Substitutions in a minibinder against SpoIIID

The target is the sporulation transcriptional regulator SpoIIID from Clostridia: MYAYIEERVLSLAEYIIEHESTVRAAAREFGISKSTVHQDMQTRLRQLDPMLAKEVRAILNKNKEERHIRGGMATYRKYKGEDHI

The starting design is an 83-residue minibinder: NRYLRRAAENLRKIEEGARALPREIGGVIRDAERKLAEGGKSDEEEIQIIEKAALLIKIYIRKFQVAAGRSLRKIRRNLRLAQ

Here is the predicted structure of the unmutated complex.
């Protein structure tokens, strides 16, 4: 039971890293909700391996940023930027 | 004794995982090498390819550790029940 959840969490992390996946795409692939993917990647992976959790979060943040760049007009921001996620 | 047979099955599962790991890691490395061989990449792009490969290798090792740990706990339980 406990190990089965850990195996799912690591399989999700593998998928996200390999495919540079969004949360939505990973949820669809695994047949689970986006909320479950968020919990697995933010809470459960952090409990299992905090360094892996940080690395996966960086990939997810990068994918979100790339969608913003691709989907909209770029806003020039030289030196203004905290909390712009 | 059925508990001893179950414990032996869990030992074999550990061996199966240990044998699979070099293939999984090898696949990650070959994919990274293919991407690097394509050329036309900045140093930063090559660094990211290597970092991604290292991260995937770390995940495969962790998946083996988790699965082996599960099998080891089952072995301990079955040995208790065999007595």
């Amino acid at each position: 039971m406990y190990a089965y959840i850990e195996e799912r969490v690591l399989s999700l992390a593998e998928y996200i890293i390999e495919h540079e996946s969004t949360v939505r795409a990973a949820a669809r692939e695994f047949g689970i909700s986006k909320s479950t993917v968020h919990q697995d990647m933010q809470t459960r992976l952090r409990q299992l391996d905090p360094m892996l959790a940080k690395e996966v979060r960086a990939i997810l943040n990068k994918n979100k940023e790339e969608r913003h760049i691709r989907g909209g007009m770029a806003t020039y921001r030289k030196y203004k930027g905290e909390d712009h996620i | 004794n059925r508990y001893l047979r179950r414990a032996a099955e869990n030992l074999r599962k550990i061996e199966e995982g240990a044998r699979a790991l070099p293939r999984e890691i090898g696949g990650v490395i070959r994919d990274a090498e293919r991407k690097l061989a394509e050329g036309g990449k900045s140093d930063e792009e090559e660094i990211q390819i290597i970092e991604k490969a290292a991260l995937l290798i770390k995940i495969y090792i962790r998946k083996f550790q988790v699965a082996a740990g599960r099998s080891l706990r089952k072995i301990r339980r079955n040995l208790r029940l065999a007595q």

All structures and binding outcomes here are predictions from a modeled interface, not measurements.

The variant p.Lys52Ala is predicted to be strongly deleterious compared with the reference, meaning the best design so far, here the starting one. Lys52, on the binder's second helix, lies against target Ile17 and Glu18, donates a hydrogen bond to the Glu18 backbone and forms a salt bridge with Glu20. Alanine has neither the reach nor the charge for this, which may explain why the variant cannot be placed reliably on the target.

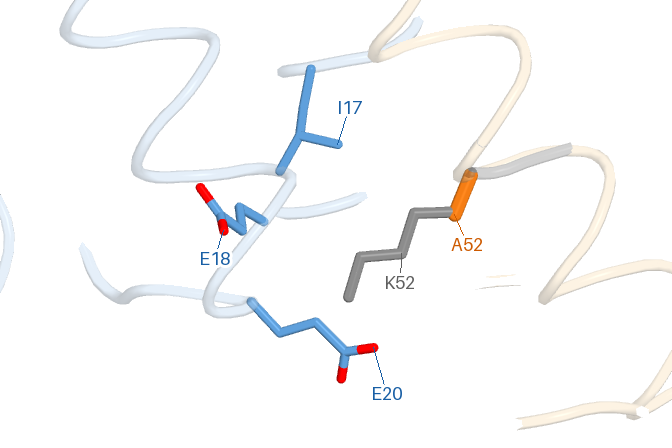
The p.Lys52Ala variant on the reference pose, with the old side chain gray, the new one orange and target Ile17, Glu18 and Glu20 blue. Here and below, any dashes link polar atoms that lie close in one sampled model; a bond that most other predictions lack is treated as absent in the text.

Farther along the same helix, p.Lys63His is also predicted to be strongly deleterious. Lys63 rests on target Leu10 and pairs with Glu14. Histidine, shorter and mostly uncharged, probably cannot do both, although its contacts remain uncertain.

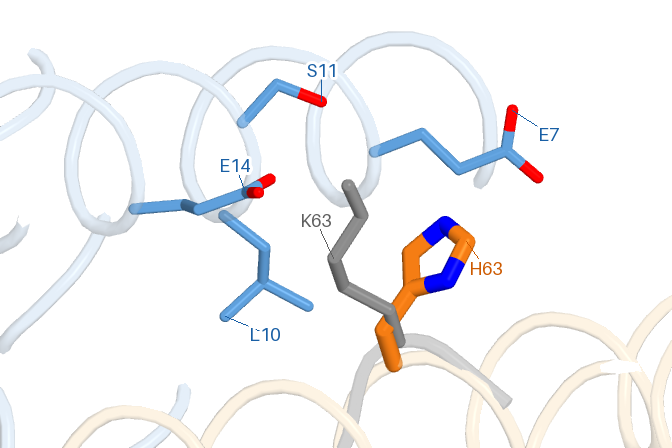
The p.Lys63His variant on the reference pose, with target Glu7, Leu10, Ser11 and Glu14.

For p.Val66Ser, the prediction is deleterious. Binder Val66 sits against target Glu6, and serine offers less nonpolar surface to bury there. This explanation is tentative, since no dependable complex emerges.

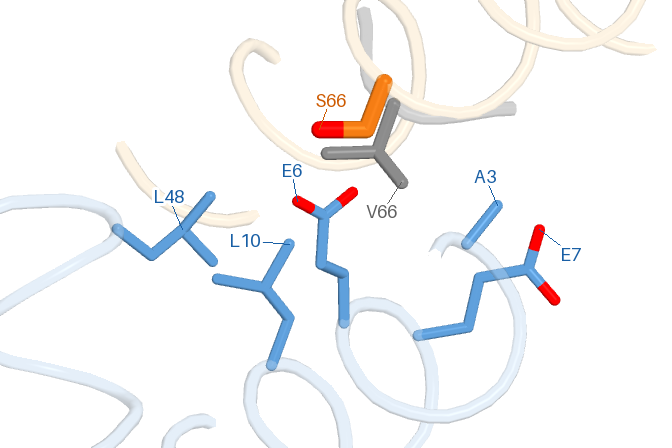
The p.Val66Ser variant overlaid near target Ala3, Glu6 and Glu7.

The substitution p.Leu56Tyr is predicted to be deleterious. Leu56 fits against Glu14, Ile17 and Glu18 on a target helix. A longer, rigid phenol may suit that surface poorly, but the variant's placement is unresolved.

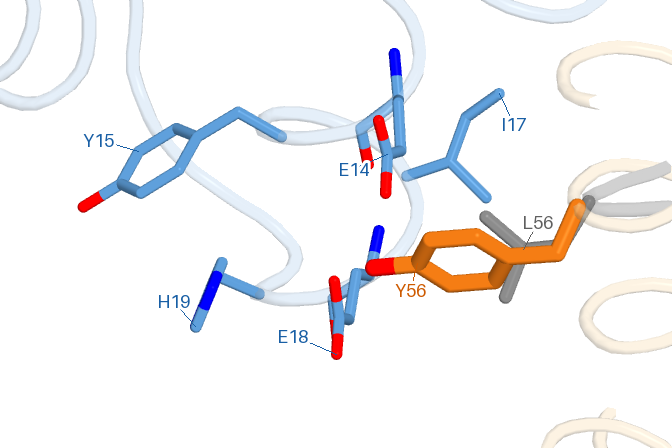
The p.Leu56Tyr variant overlaid near target Glu14, Ile17 and Glu18.

Next door, p.Leu55Tyr is predicted to be strongly deleterious. Binder Leu55 touches target Ile17 and Glu55. With tyrosine there is no convincing bound arrangement, possibly because the ring needs more room than the branched aliphatic chain.

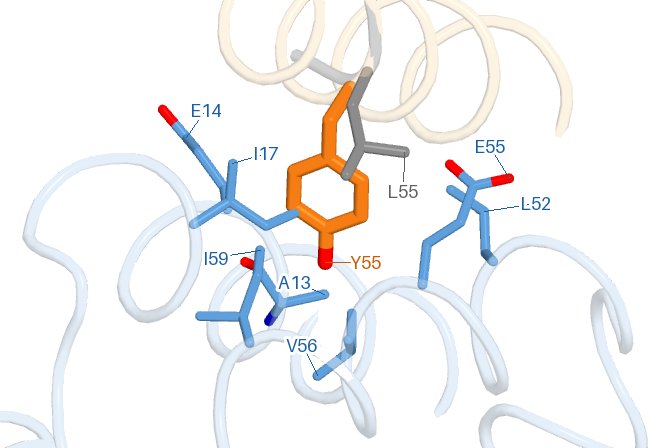
The p.Leu55Tyr variant on the reference pose, with target Ile17, Leu52 and Glu55.

With p.Lys63Phe, the predicted effect is strongly deleterious, and the binding geometry is uncertain. Phenylalanine could in principle cover target Leu10 as lysine does, but it cannot replace the salt bridge to Glu14. Hydrophobicity alone appears insufficient here.

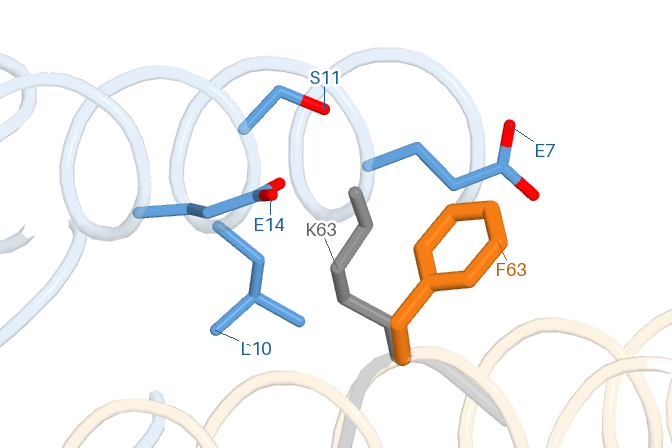
The p.Lys63Phe variant overlaid near target Leu10 and Glu14.

The variant p.Arg62Met is predicted to be strongly beneficial and becomes the reference. Arg62 touches target Leu10, hydrogen bonds to the Leu48 backbone and pairs with Asp49. Methionine gives up the polar bonds and nestles against all three residues. Meanwhile, binder Lys58 leaves target Leu52 and takes over the salt bridge to Asp49. A flexible nonpolar chain plausibly suits the leucines better, while the nearby lysine keeps the acid paired.

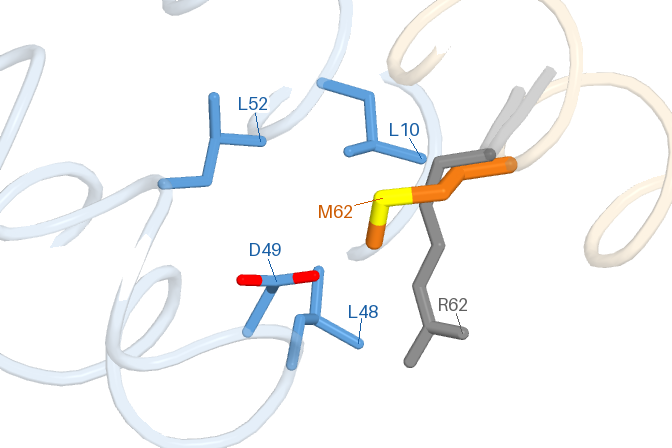
The p.Arg62Met substitution with target Leu10, Leu48, Asp49 and Leu52.

Against this new reference, p.Lys63Tyr is predicted to be strongly deleterious. Lys63 now hydrogen bonds to target Ser11 as well as contacting Leu10 and Glu14. The tyrosine variant yields no trustworthy complex, suggesting that a hydroxyl on a rigid ring is a poor replacement for a charged amine on a flexible chain.

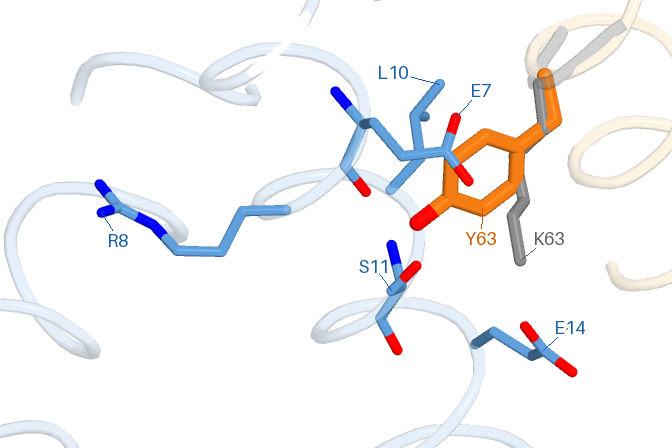
The p.Lys63Tyr variant overlaid near target Leu10, Ser11 and Glu14.

For p.Ile59Trp, the prediction is strongly deleterious. Ile59 occupies a largely nonpolar patch formed by target Leu10, Ala13, Glu14 and Leu52. The indole is probably too large for it, though the modeled complex is too uncertain to establish a clash.

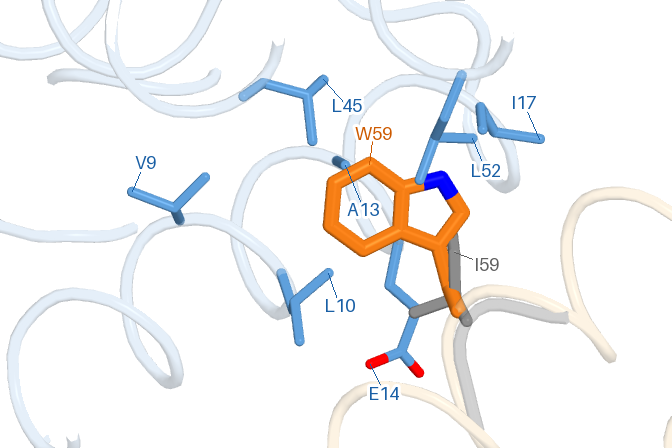
The p.Ile59Trp variant on the reference pose, with target Leu10, Ala13, Glu14 and Leu52.

The substitution p.Lys63Asn is predicted to be strongly deleterious and leaves the binder's position in doubt. Asparagine can form hydrogen bonds, but it is uncharged and likely too short to span target Leu10, Ser11 and Glu14 as lysine does.

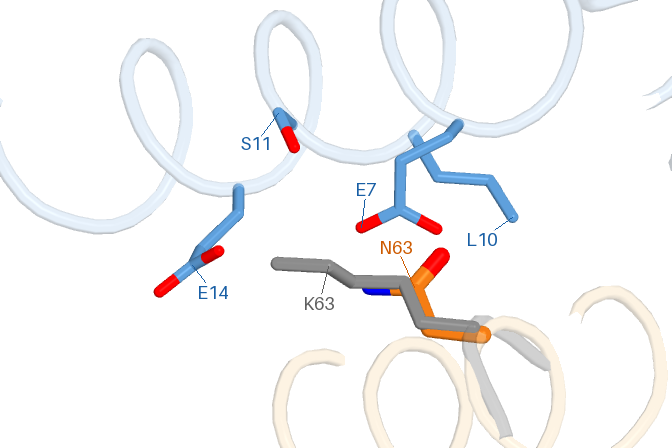
The p.Lys63Asn variant overlaid near target Leu10, Ser11 and Glu14.

With p.Leu56Phe, the predicted effect is strongly deleterious, again without a reliable complex. Leucine's fit against target Glu14, Ile17 and Glu18 seems hard to reproduce with a ring. Since tyrosine also fares poorly here, aromatic bulk or shape is a likelier cause than the tyrosine hydroxyl.

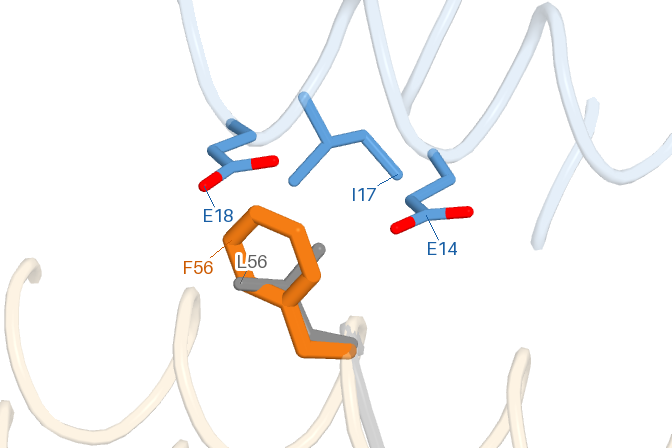
The p.Leu56Phe variant overlaid near target Glu14, Ile17 and Glu18.

The variant p.Lys58Ser is predicted to be strongly deleterious. The salt bridge to target Asp49 disappears, and serine only grazes target Glu14. Elsewhere, binder Leu56 loses its packing against target Glu14, as does binder Met62 against target Leu48. The ion pair may therefore help seat the helix as a whole.

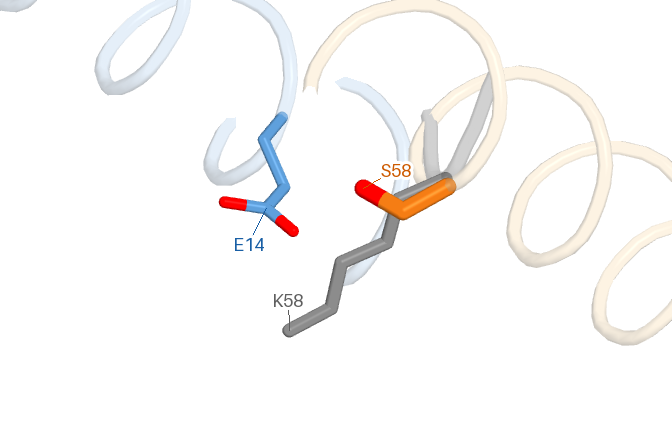
The p.Lys58Ser substitution with target Glu14, the reference binder laid onto the variant's pose.

For p.Lys63Gly, the prediction is strongly deleterious. Glycine keeps only a faint contact with target Leu10 and loses the bonds to Ser11 and Glu14. It may also loosen the helix, but what all the replacements tried here share is the loss of a long, positively charged side chain.

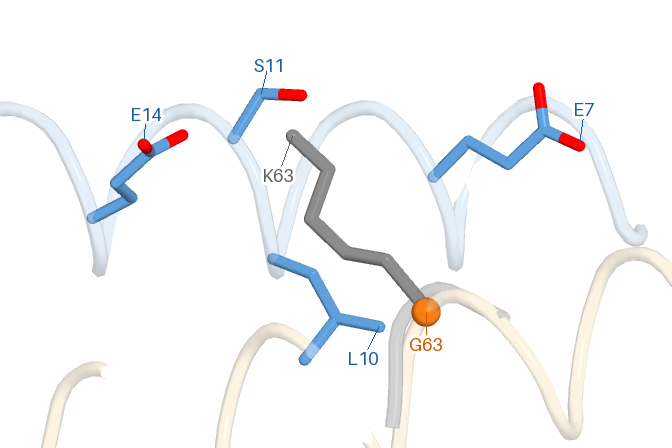
The p.Lys63Gly substitution with target Glu7, Leu10, Ser11 and Glu14.

The substitution p.Arg70Ala is predicted to be beneficial and joins Met62 in the reference. Arg70 pairs with target Glu7 in the starting design, but in the Met62 background it only leans on Ala3. Alanine scarcely reaches that residue, so the contacts do not explain the gain. One possibility is that a small, helix-favoring residue costs less than a long one without a charged partner.

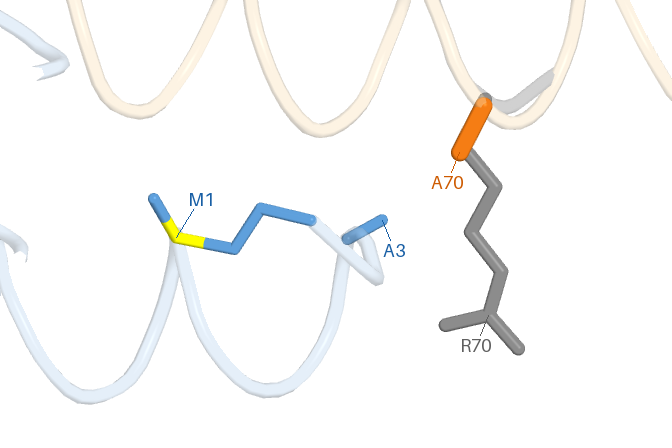
The p.Arg70Ala substitution with target Met1 and Ala3.

Toward the binder's C terminus, p.Arg77Glu is predicted to be neutral and is not carried forward. Neither side chain makes a lasting contact with the target, consistent with the charge reversal mattering little.

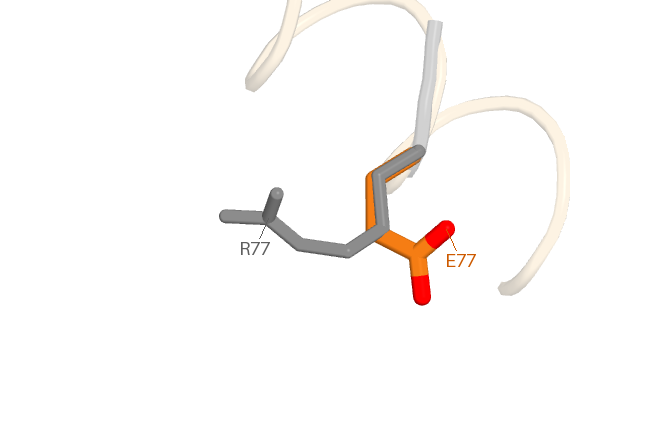
The p.Arg77Glu substitution, with no target residue close enough to draw.

With p.Tyr60Lys, the predicted effect is beneficial, and this variant becomes the reference. Tyr60 lies against target Glu14 and hydrogen bonds to it, whereas lysine forms a salt bridge. Target Glu14 now has both Lys60 and Lys63 of the binder as partners. The better charge match seems to outweigh an accompanying loss of contact between binder Met62 and target Leu48.

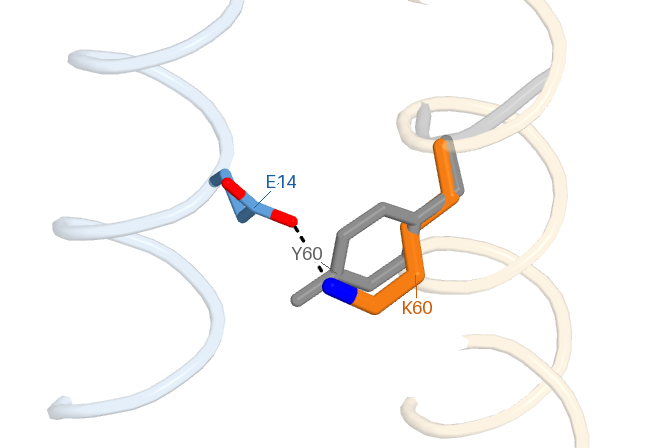
The p.Tyr60Lys substitution with target Glu14.

The variant p.Ala67Gly is predicted to be neutral, leaving the reference unchanged. Alanine merely brushes target Glu7 and glycine makes no persistent contact, so the methyl group appears to contribute little.

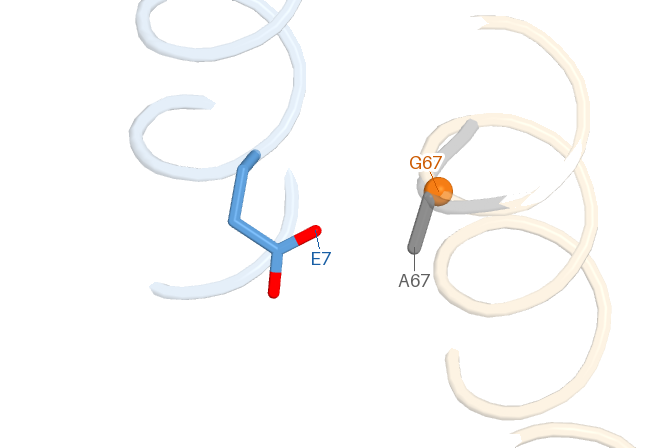
The p.Ala67Gly substitution with target Glu7.

For p.Glu46Arg, the prediction is neutral, and the substitution is not kept. Neither residue engages the target steadily. Binder Lys63 gains a salt bridge to target Glu7, while binder Lys52 loses its packing and backbone hydrogen bond with target Glu18. These indirect changes may offset each other.

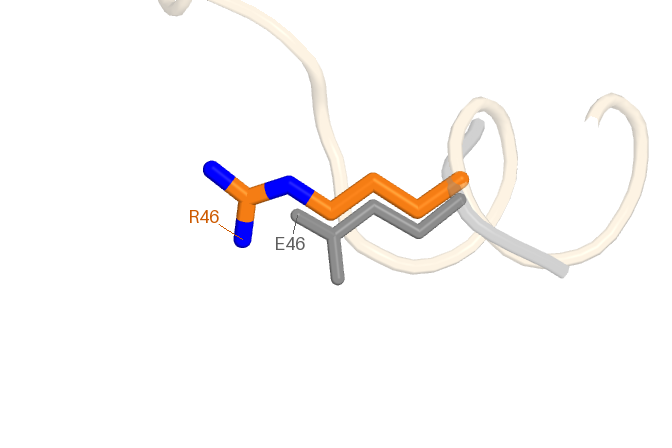
The p.Glu46Arg substitution, with no target residue close enough to draw.

The best design overall is p.Tyr60Lys + p.Arg62Met + p.Arg70Ala, a combination predicted to be strongly beneficial relative to the start, with a confidently modeled interface. Its sequence is: NRYLRRAAENLRKIEEGARALPREIGGVIRDAERKLAEGGKSDEEEIQIIEKAALLIKIKIMKFQVAAGASLRKIRRNLRLAQ

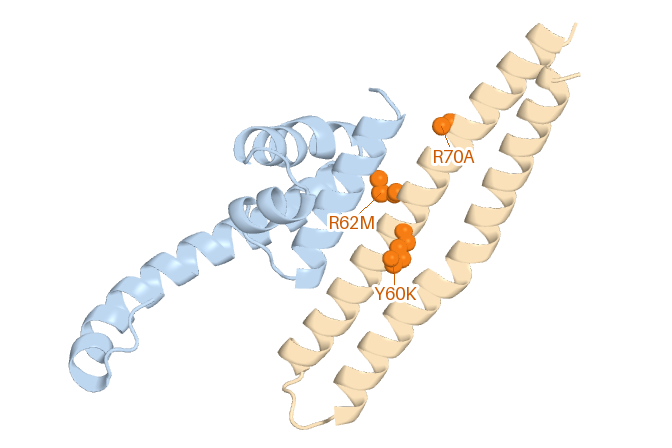
The final complex, with the target pale blue, the binder pale orange and the side chains of Lys60, Met62 and Ala70 as orange spheres.

The predictions favor a binder helix that presents aliphatic side chains to SpoIIID's nonpolar surface and lysines to the surrounding acids. Binder Leu55 and Leu56 cover target Ile17, binder Ile59 and Met62 meet target Leu10 and Leu52, and binder Val66 extends the packing to target Ala3, Glu6 and Glu7. Among the binder's lysines, Lys52 pairs with target Glu20, Lys58 with Asp49, and both Lys60 and Lys63 with Glu14.

Positive charge is not favored everywhere, since methionine is preferred to arginine at binder position 62, and alanine to arginine at 70. Positions 46, 67 and 77 tolerate the one change tried at each. For predicted binding, the changes to avoid are aromatic rings at 55, 56 and 59, a small polar residue at 66, and short or uncharged replacements for the lysines at 52, 58 and 63.